# A helical minibinder against a bacterial DUF523 domain-containing protein

## The starting interface

The starting design was a 77-residue minibinder that lay against a bacterial DUF523 domain-containing protein through its second and third helices. All structures and binding outcomes described here come from computation, not experiment.

Target: MALPPILVSACLVGLCSRYDGVCRPSTVCLDALRGLAWVPCCPEQLGGLPTPRLAADIDGGDGEAVLAGAARIIAKDGADVTASFLRGAEECGKIAAMLGARRAFLKARSPSCAVTGVIGVTAALLRRQGLTLDEF

Starting design: GKTYTVEEAKELVRKHPYLNKHFKRTRLQYLDLLEKNAKTPEEKKIAEESIAALVKMLKLYAEYRKEQGYPPYTPNQ

Predicted structure:
């Protein structure tokens, strides 16, 4: 019986999904994926945001606060993109459940995916769903 | 279960009614990456498992979006 796949932030594997459109893989993450099946996701694309897009960050808390309705996500031009980030997090969580994924490899210092420091919206949701999170 | 080739999986991505164009593009890039990096028989077997996971996601995700009442994307979305 095959192991469930690892869910991975798309930019870590060199897919052109970053807000700035850059396609730069993490060799550390790719090495960690050796011998494992995996599926990439970008919650910001799943939430309907284009690539490229303006950088955004969490305003007023962390990803848990965003999930609770207590904080927002604001793009560099002042636009409120909270709904898009929440949608993307929900979609990533649904995909994880559909695939039976138990682990996610997530991008550090991301308003969606960061695990340490200010936890991202998607990271917070996946942790609530019981996934083990590894940060790169 | 059917084992999908990279080209078969790409066709499923291209015609998927519930993925926007940005997500489709990264799925096509992902399939190219799997094919490029799988050189040994063991690596090819792992790549087949990853492709199978993508195809399962495409099927279940289309069912999910339809059940939620979302309209299909147009080709330009």
């Amino acid at each position: 019986m095959a192991l469930p796949p690892i869910l991975v932030s798309a930019c870590l594997v060199g897919l052109c999904s970053r807000y700035d459109g850059v396609c730069r893989p993490s060799t550390v993450c790719l090495d960690a994926l050796r011998g494992l099946a995996w599926v990439p996701c970008c919650p910001e694309q799943l939430g309907g945001l284009p690539t490229p897009r303006l950088a955004a960050d969490i305003d007023g808390g962390d990803g848990e606060a965003v999930l609770a309705g207590a904080a927002r996500i604001i793009a560099k031009d002042g636009a409120d993109v909270t709904a898009s980030f929440l949608r993307g997090a929900e979609e990533c969580g649904k995909i994880a459940a559909m695939l039976g994924a138990r682990r996610a490899f997530l991008k550090a210092r991301s308003p969606s995916c960061a695990v340490t420091g200010v936890i991202g919206v998607t990271a917070a949701l996946l942790r609530r769903q019981g996934l083990t999170l590894d940060e790169f | 279960g059917k084992t999908y080739t990279v080209e078969e999986a790409k066709e499923l991505v291209r015609k998927h009614p519930y993925l926007n164009k940005h997500f489709k593009r990264t799925r096509l890039q992902y399939l190219d990456l799997l094919e490029k990096n799988a050189k040994t028989p063991e690596e090819k077997k792992i790549a087949e498992e990853s492709i199978a996971a993508l195809v399962k996601m495409l099927k279940l995700y289309a069912e999910y979006r339809k059940e939620q009442g979302y309209p299909p994307y147009t080709p330009n979305q």

On helix 2, His22, Phe23 and Thr26 met the target around Gln45 and Leu46, while Tyr30, Leu33 and Leu34 gathered on the target's Trp38. Helix 3 crossed the strand carrying that tryptophan and continued, through Met57, Leu60, Tyr61 and Tyr64, along the target helix spanning Glu91 to Leu99. Each candidate was made from the parent, meaning the best design at that point, and compared with it.

## The Trp38 strand and its surroundings

F23A + R25K + S50E was predicted to bind far worse, and no reliable pose emerged. In the parent, Phe23 rested on target Leu46, Arg25 only grazed the target, and Ser50 hydrogen-bonded to the backbone of target Trp38. Alanine may have left a gap, and glutamate may have been too long and charged for the serine's place.

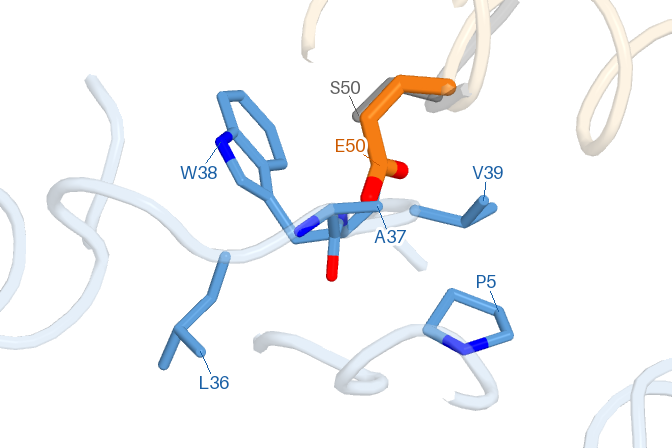
S50E laid onto the parent's pose near target Ala37, Trp38 and Val39, with the old side chain gray, the new one orange and target residues blue. Only one of the repeated predictions is pictured each time, with dashes for its possible hydrogen bonds; the text follows the consensus of the predictions, so the two can differ.

Q29Y + Y30V + S50I was predicted to be strongly deleterious. Binder Gln29 had hydrogen-bonded to the backbone of target Cys16, and Tyr30 and Ser50 to that of target Trp38. With these bonds gone, the binder settled differently: Tyr29 lay on the target's Ala2 and Ala37, Val30 on Pro5 and Val39, and Ile50 on Val39 and Ile95. Nonpolar contacts evidently did not replace the original arrangement.

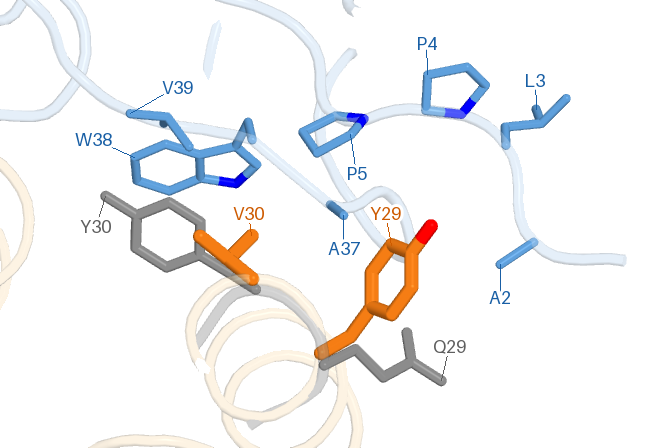
Y30V and Q29Y near target Ala2, Pro5, Ala37 and Val39, with the parent laid onto the new pose.

Much worse binding was also predicted for H22Q + Q29R + L34W, which could not be placed with confidence. The changes altered the binder's His22 contact with target Gln45 and Pro50, replaced Gln29 beside target Cys16, and introduced a bulky ring where Leu34 had met target Trp38. Crowding was possible, but no single cause could be identified.

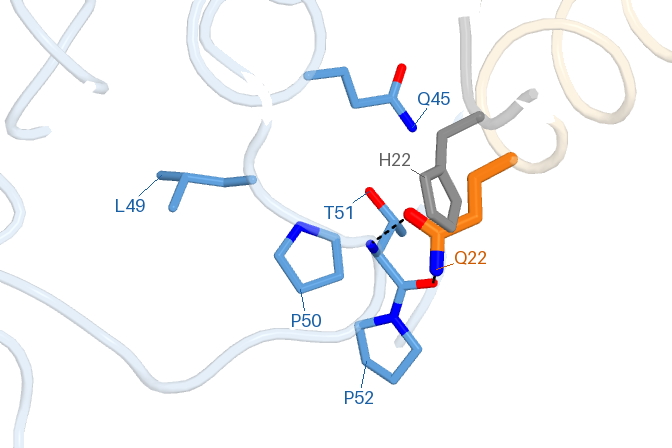
H22Q beside target Gln45, Pro50 and Thr51.

Y30K + E49S + Y70R was predicted to bind far worse and gave no dependable pose. Binder Glu49 had scarcely reached target Ala37, and Tyr70 had leaned on target Arg87, which an arginine might repel. Binder Tyr30 seemed the larger loss: besides its backbone hydrogen bond, it had covered target Leu15, Trp38 and Pro40, a nonpolar patch poorly suited to lysine.

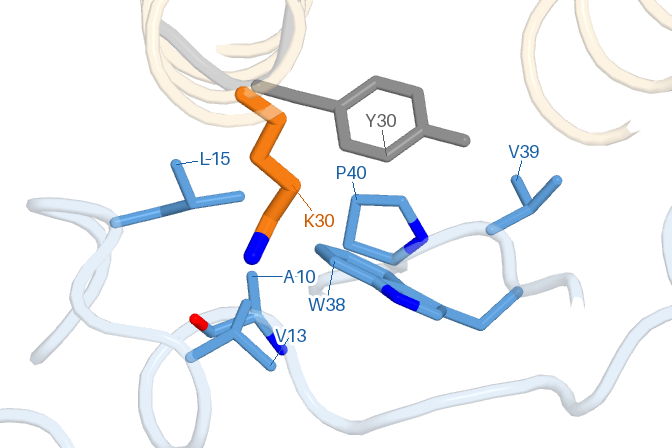
Y30K laid onto the parent's pose among target Leu15, Trp38 and Pro40.

For S50D + A53G + L60A, the prediction was strongly deleterious, again without a trustworthy pose. Aspartate cannot donate a hydrogen bond as the binder's Ser50 hydroxyl could. The other changes trimmed the side chains that had met target Pro5 and Met98, and glycine may also have loosened helix 3.

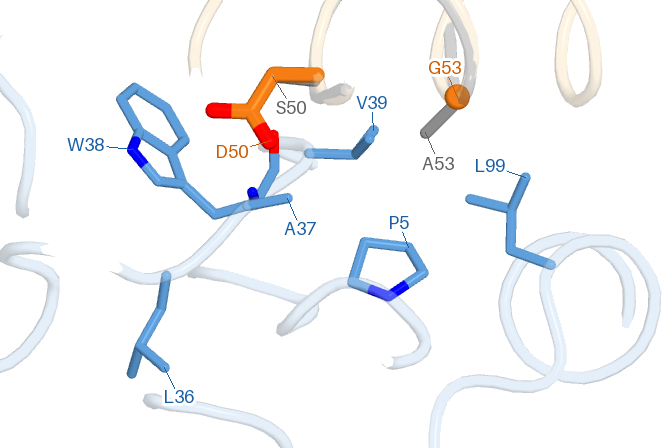
S50D and A53G laid onto the parent's pose near target Pro5, Ala37 and Trp38.

## The Gln45 region and the flanking contacts

F23Y + K56S + Y61N was predicted to bind worse. Binder Tyr23 touched target Gln45 as well as Leu46, and Ser56 met target Met98 where lysine had met Leu99. Binder Asn61 kept the hydrogen bond to target Glu91 but lacked the tyrosine's packing on Glu91 and Met98, suggesting that the bond alone was insufficient. The binder's Asn20 and His22 also lost contacts with target Gln45.

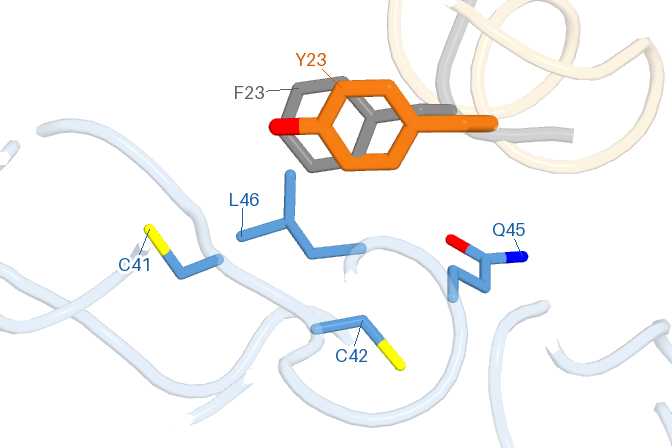
F23Y beside target Gln45 and Leu46.

N20S + L33M + T74S was predicted to bind better and became the parent. Binder Met33 retained the leucine's contact with target Trp38 and also reached target Val13, plausibly because its longer, flexible chain followed this nonpolar surface. Binder Ser20 gave up the asparagine's hydrogen bond to the target Gln45 backbone, while the His22 backbone gained a bond to that residue. Binder position 74 stayed clear of the target. Methionine was the likeliest contributor, though it was not tested alone.

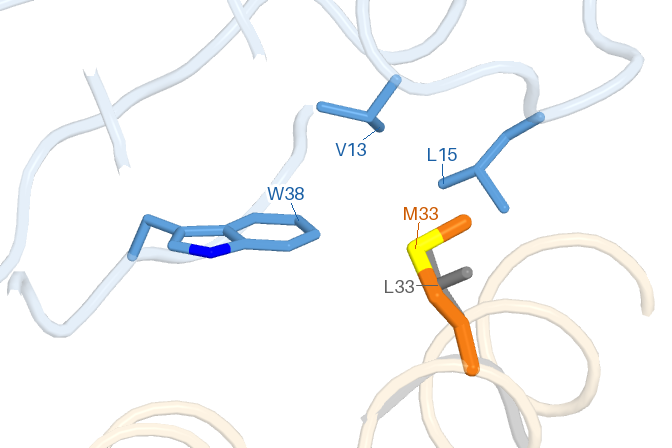
L33M near target Val13, Leu15 and Trp38.

H22Y + Q29N was predicted to be strongly deleterious. Binder Tyr22 still lay against target Gln45, Pro50 and Thr51, but the hydrogen bonds that His22 had made to Gln45 and Thr51 were gone. The shorter Asn29 lost the bond to the target Cys16 backbone and merely brushed Leu15. This region appeared to need well-placed polar groups as well as surface coverage.

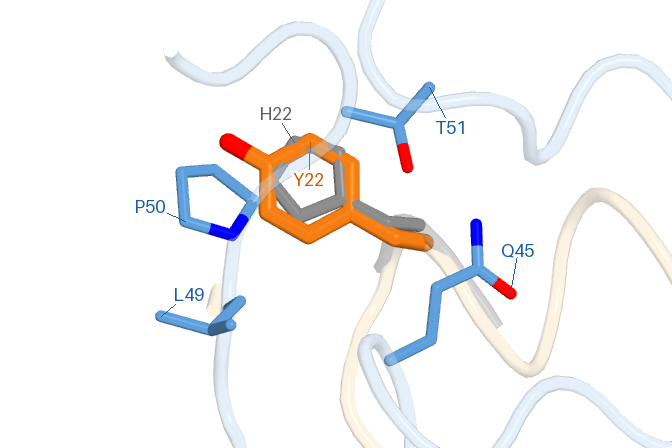
H22Y beside target Gln45, Pro50 and Thr51.

With S20T + F23V + Y61F, binding was predicted to be worse. Binder Thr20 remained marginal, and Val23 touched target Gln45 and Leu46. Lacking a hydroxyl, binder Phe61 lost the hydrogen bond to target Glu91, along with packing on Ile95. A new salt bridge from binder Arg65 to target Glu91 apparently did not offset these losses and others along helix 2.

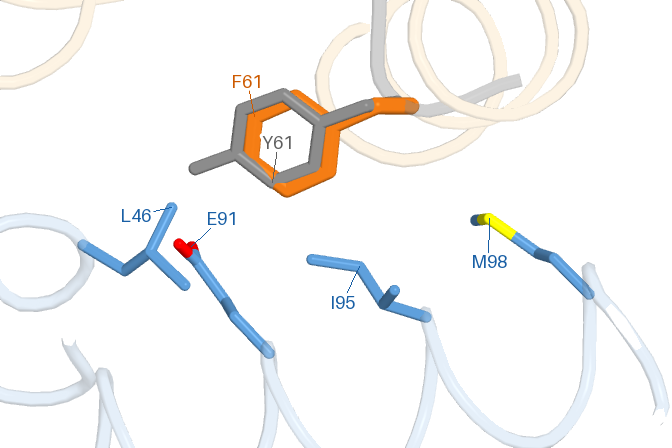
Y61F near target Glu91, Ile95 and Met98.

T26S + R27E + K56G was predicted to be neutral, and the parent was retained. Binder Ser26 preserved the hydrogen bond to target Gln45 but not the packing on Leu15 and Ser17. Binder Glu27 all but released target Pro40, and Gly56 left target Leu99. Either those contacts mattered little, or new ones compensated: binder Phe23 reached target Cys41, and Arg65 paired with target Glu91.

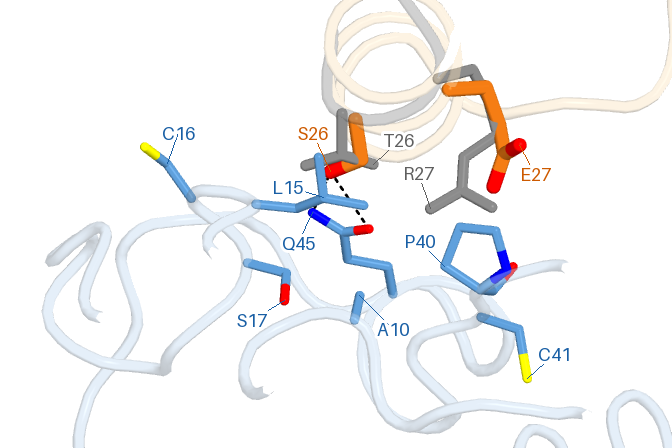
T26S and R27E near target Leu15, Ser17, Pro40 and Gln45.

F23I + A53M was predicted to bind worse. Both residues added contacts, binder Ile23 with target Gln45 and Met53 with target Leu99. However, the binder's His22 backbone lost its bond to target Gln45, and Arg27 no longer packed on target Pro40. The new shapes may have shifted helix 2 slightly.

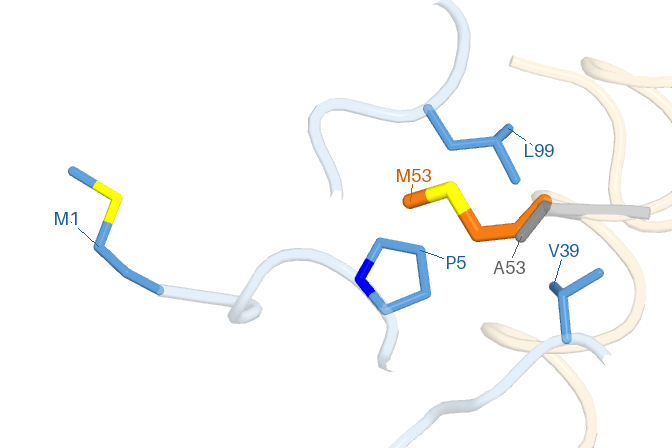
A53M near target Pro5, Val39 and Leu99.

## Val39 and the Gln45–Thr51 segment

L54F + E63K was predicted to be beneficial and was carried forward. Binder Leu54 had hardly reached target Val39, whereas the larger phenylalanine packed against it, probably filling spare room. Binder Leu34 regained a contact with target Trp38, although His22 and Thr26 lost bonds to target Gln45. Binder position 63 made no lasting contact, but an indirect effect of its charge reversal could not be excluded.

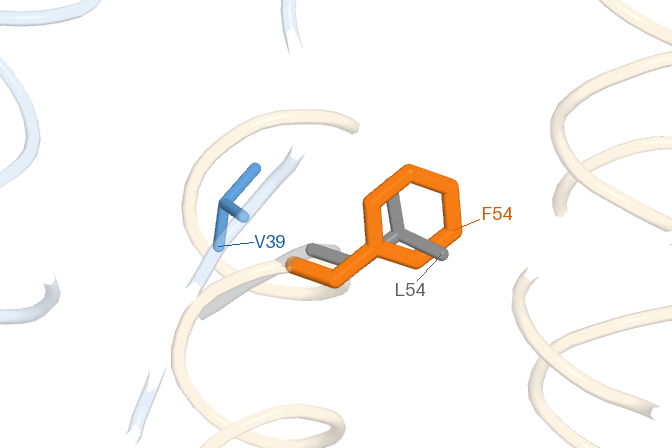
L54F beside target Val39.

Far worse binding was predicted for L34I + F54R + Y70F, and its pose was uncertain. Arginine brought a charge to where binder Phe54 had covered the nonpolar target Val39, a likely penalty. Isoleucine altered the binder's shape against target Trp38, and Y70F removed a hydroxyl near target Arg87.

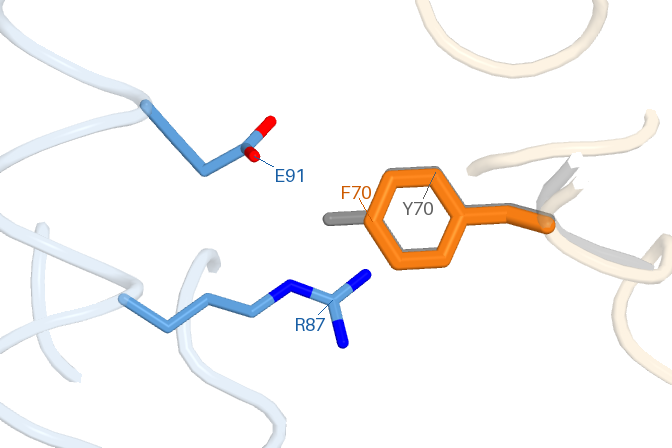
Y70F near target Arg87 and Glu91.

L12I + V13I + H22D was predicted to bind better, making it the next parent. The binder's helix 1 positions, 12 and 13, had no steady target contact before or after. Binder His22 had packed on target Thr51 and bonded to its backbone; Asp22 hydrogen-bonded to both Thr51 and Gln45, also engaging the latter through its own backbone. Binder Thr26 and Arg27 gained bonds to target Gln45, and Gln29 to the target Cys16 backbone. The compact carboxylate may have organized this polar network, though the helix 1 changes could have helped.

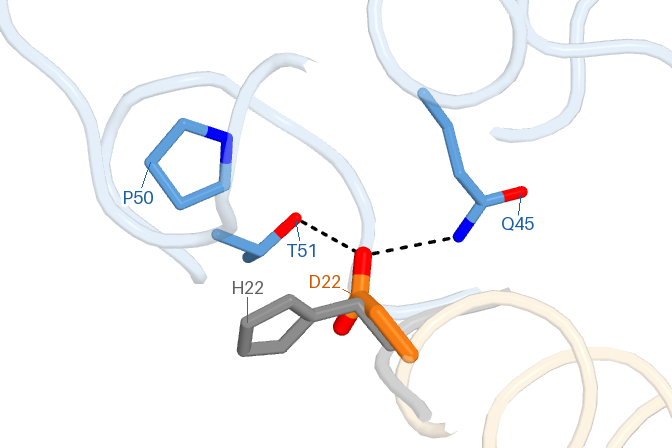
H22D beside target Gln45, Pro50 and Thr51.

## Helix 3 and the nonpolar centre

E49Y + Y64G was predicted to be strongly deleterious. Where glutamate had made only glancing contact, binder Tyr49 packed on target Ala2, Pro4, Pro5 and Ala37 and bonded to the Leu3 backbone. Glycine, however, erased the binder's Tyr64 hydrogen bond to target Glu91 and its packing on Glu91, Lys94 and Met98. That loss, with weakened bonding from helix 2, seemingly outweighed the gains.

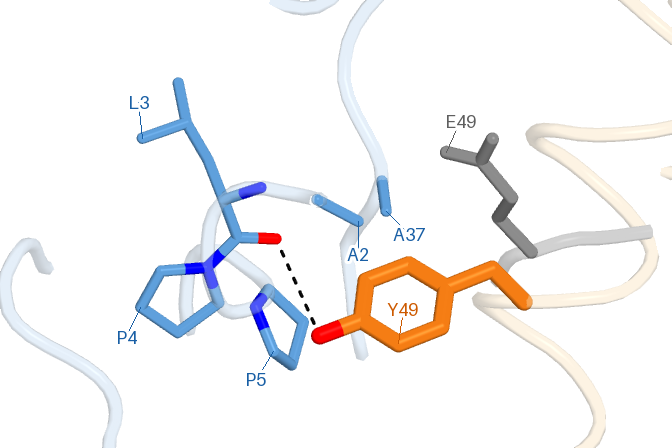
E49Y near target Ala2, Leu3, Pro4, Pro5 and Ala37.

R25H + L34D + M57F was predicted to bind much worse, with no convincing pose. In the parent, Arg25 bonded to the target Cys16 backbone, Leu34 lay on target Trp38, and Met57 fitted among target Ile95, Met98 and Leu99. A shorter donor, a charge against tryptophan and a rigid ring in place of methionine could each have contributed.

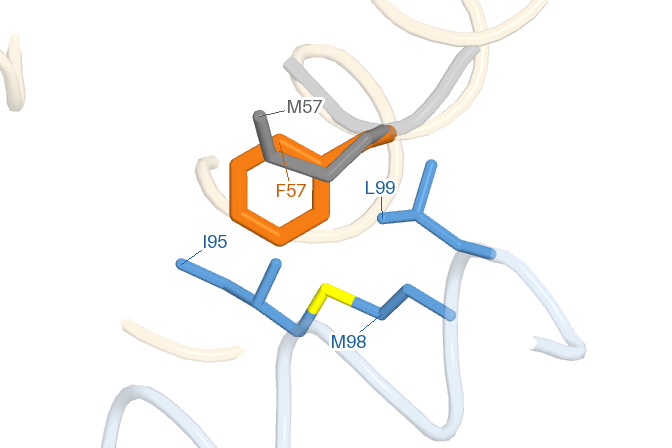
M57F laid onto the parent's pose near target Ile95, Met98 and Leu99.

The prediction for I46L + L60M + Y70F was essentially unchanged binding, so the parent stayed. Binder Leu46 kept the contacts with target Gly35 and Leu36, and Met60 the contact with target Met98. Binder Phe70 lay on target Arg87, whereas the tyrosine had only skimmed Glu91. This tolerance suggested that Y70F had not driven the earlier loss with L34I + F54R + Y70F.

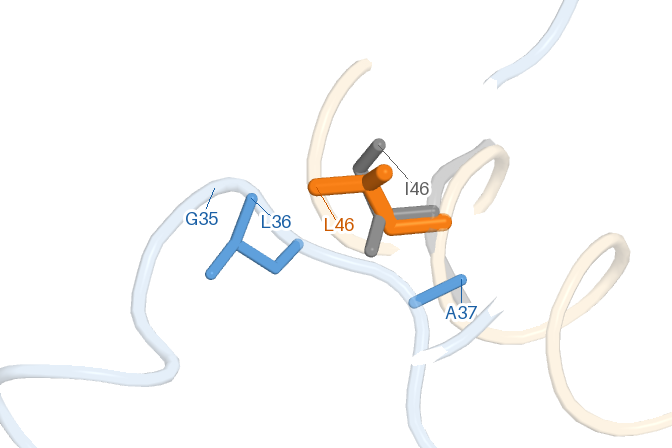
I46L beside target Gly35, Leu36 and Ala37.

L34V + F54L was predicted to bind far worse. Binder Val34 still touched target Trp38, but Leu54 fell largely short of target Val39, and Met57 lost target Met98. Shrinking both side chains probably left the centre underpacked. Reversal of L54F need not have been the whole cause, since every candidate that replaced binder Leu34 fared much worse.

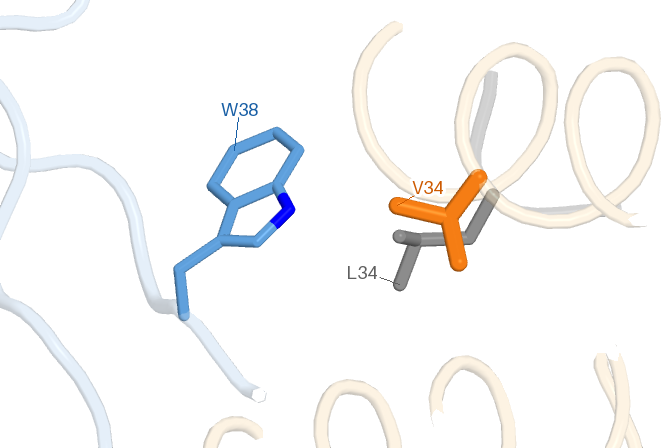
L34V beside target Trp38.

## The overall interface

The best design was the candidate made with L12I + V13I + H22D, which also inherited N20S + L33M + T74S and L54F + E63K. It was predicted to bind far better than the starting design, with a confidently modelled interface.

Final design: GKTYTVEEAKEIIRKHPYLSKDFKRTRLQYLDMLEKNAKTPEEKKIAEESIAAFVKMLKLYAKYRKEQGYPPYSPNQ

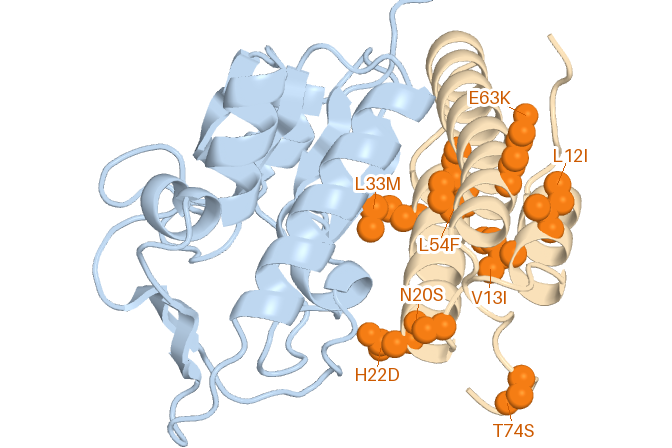
The whole final complex, with the target pale blue, the binder pale orange and side chains that differ from the start as orange spheres.

## What this target wants from a binder

Because changes came in groups, preferences at single positions remained inferences. The predictions favored a well-filled nonpolar centre, with binder Tyr30, Met33 and Leu34 around target Trp38 and Phe54 on target Val39. They also favored hydrogen bonds to the target's backbone, from binder Tyr30 and the small Ser50 to Trp38, and from Gln29 to Cys16.

At one end, the preferred arrangement was a short polar side chain, binder Asp22, bonding to target Gln45 and Thr51, with Phe23 on target Leu46. At the other, it was flexible Met57 against target Ile95, Met98 and Leu99, with Tyr61 and Tyr64 each supplying a ring for packing and a hydroxyl for target Glu91. Binder positions 46, 60 and 70 accepted similar side chains, and 26, 27 and 56 tolerated a combined change.

The predictions argued against charges at binder positions 30, 34, 50 and 54, against shrinking the aromatic side chains at 23, 30, 54, 61 and 64, and against trading established hydrogen bonds for extra contact surface.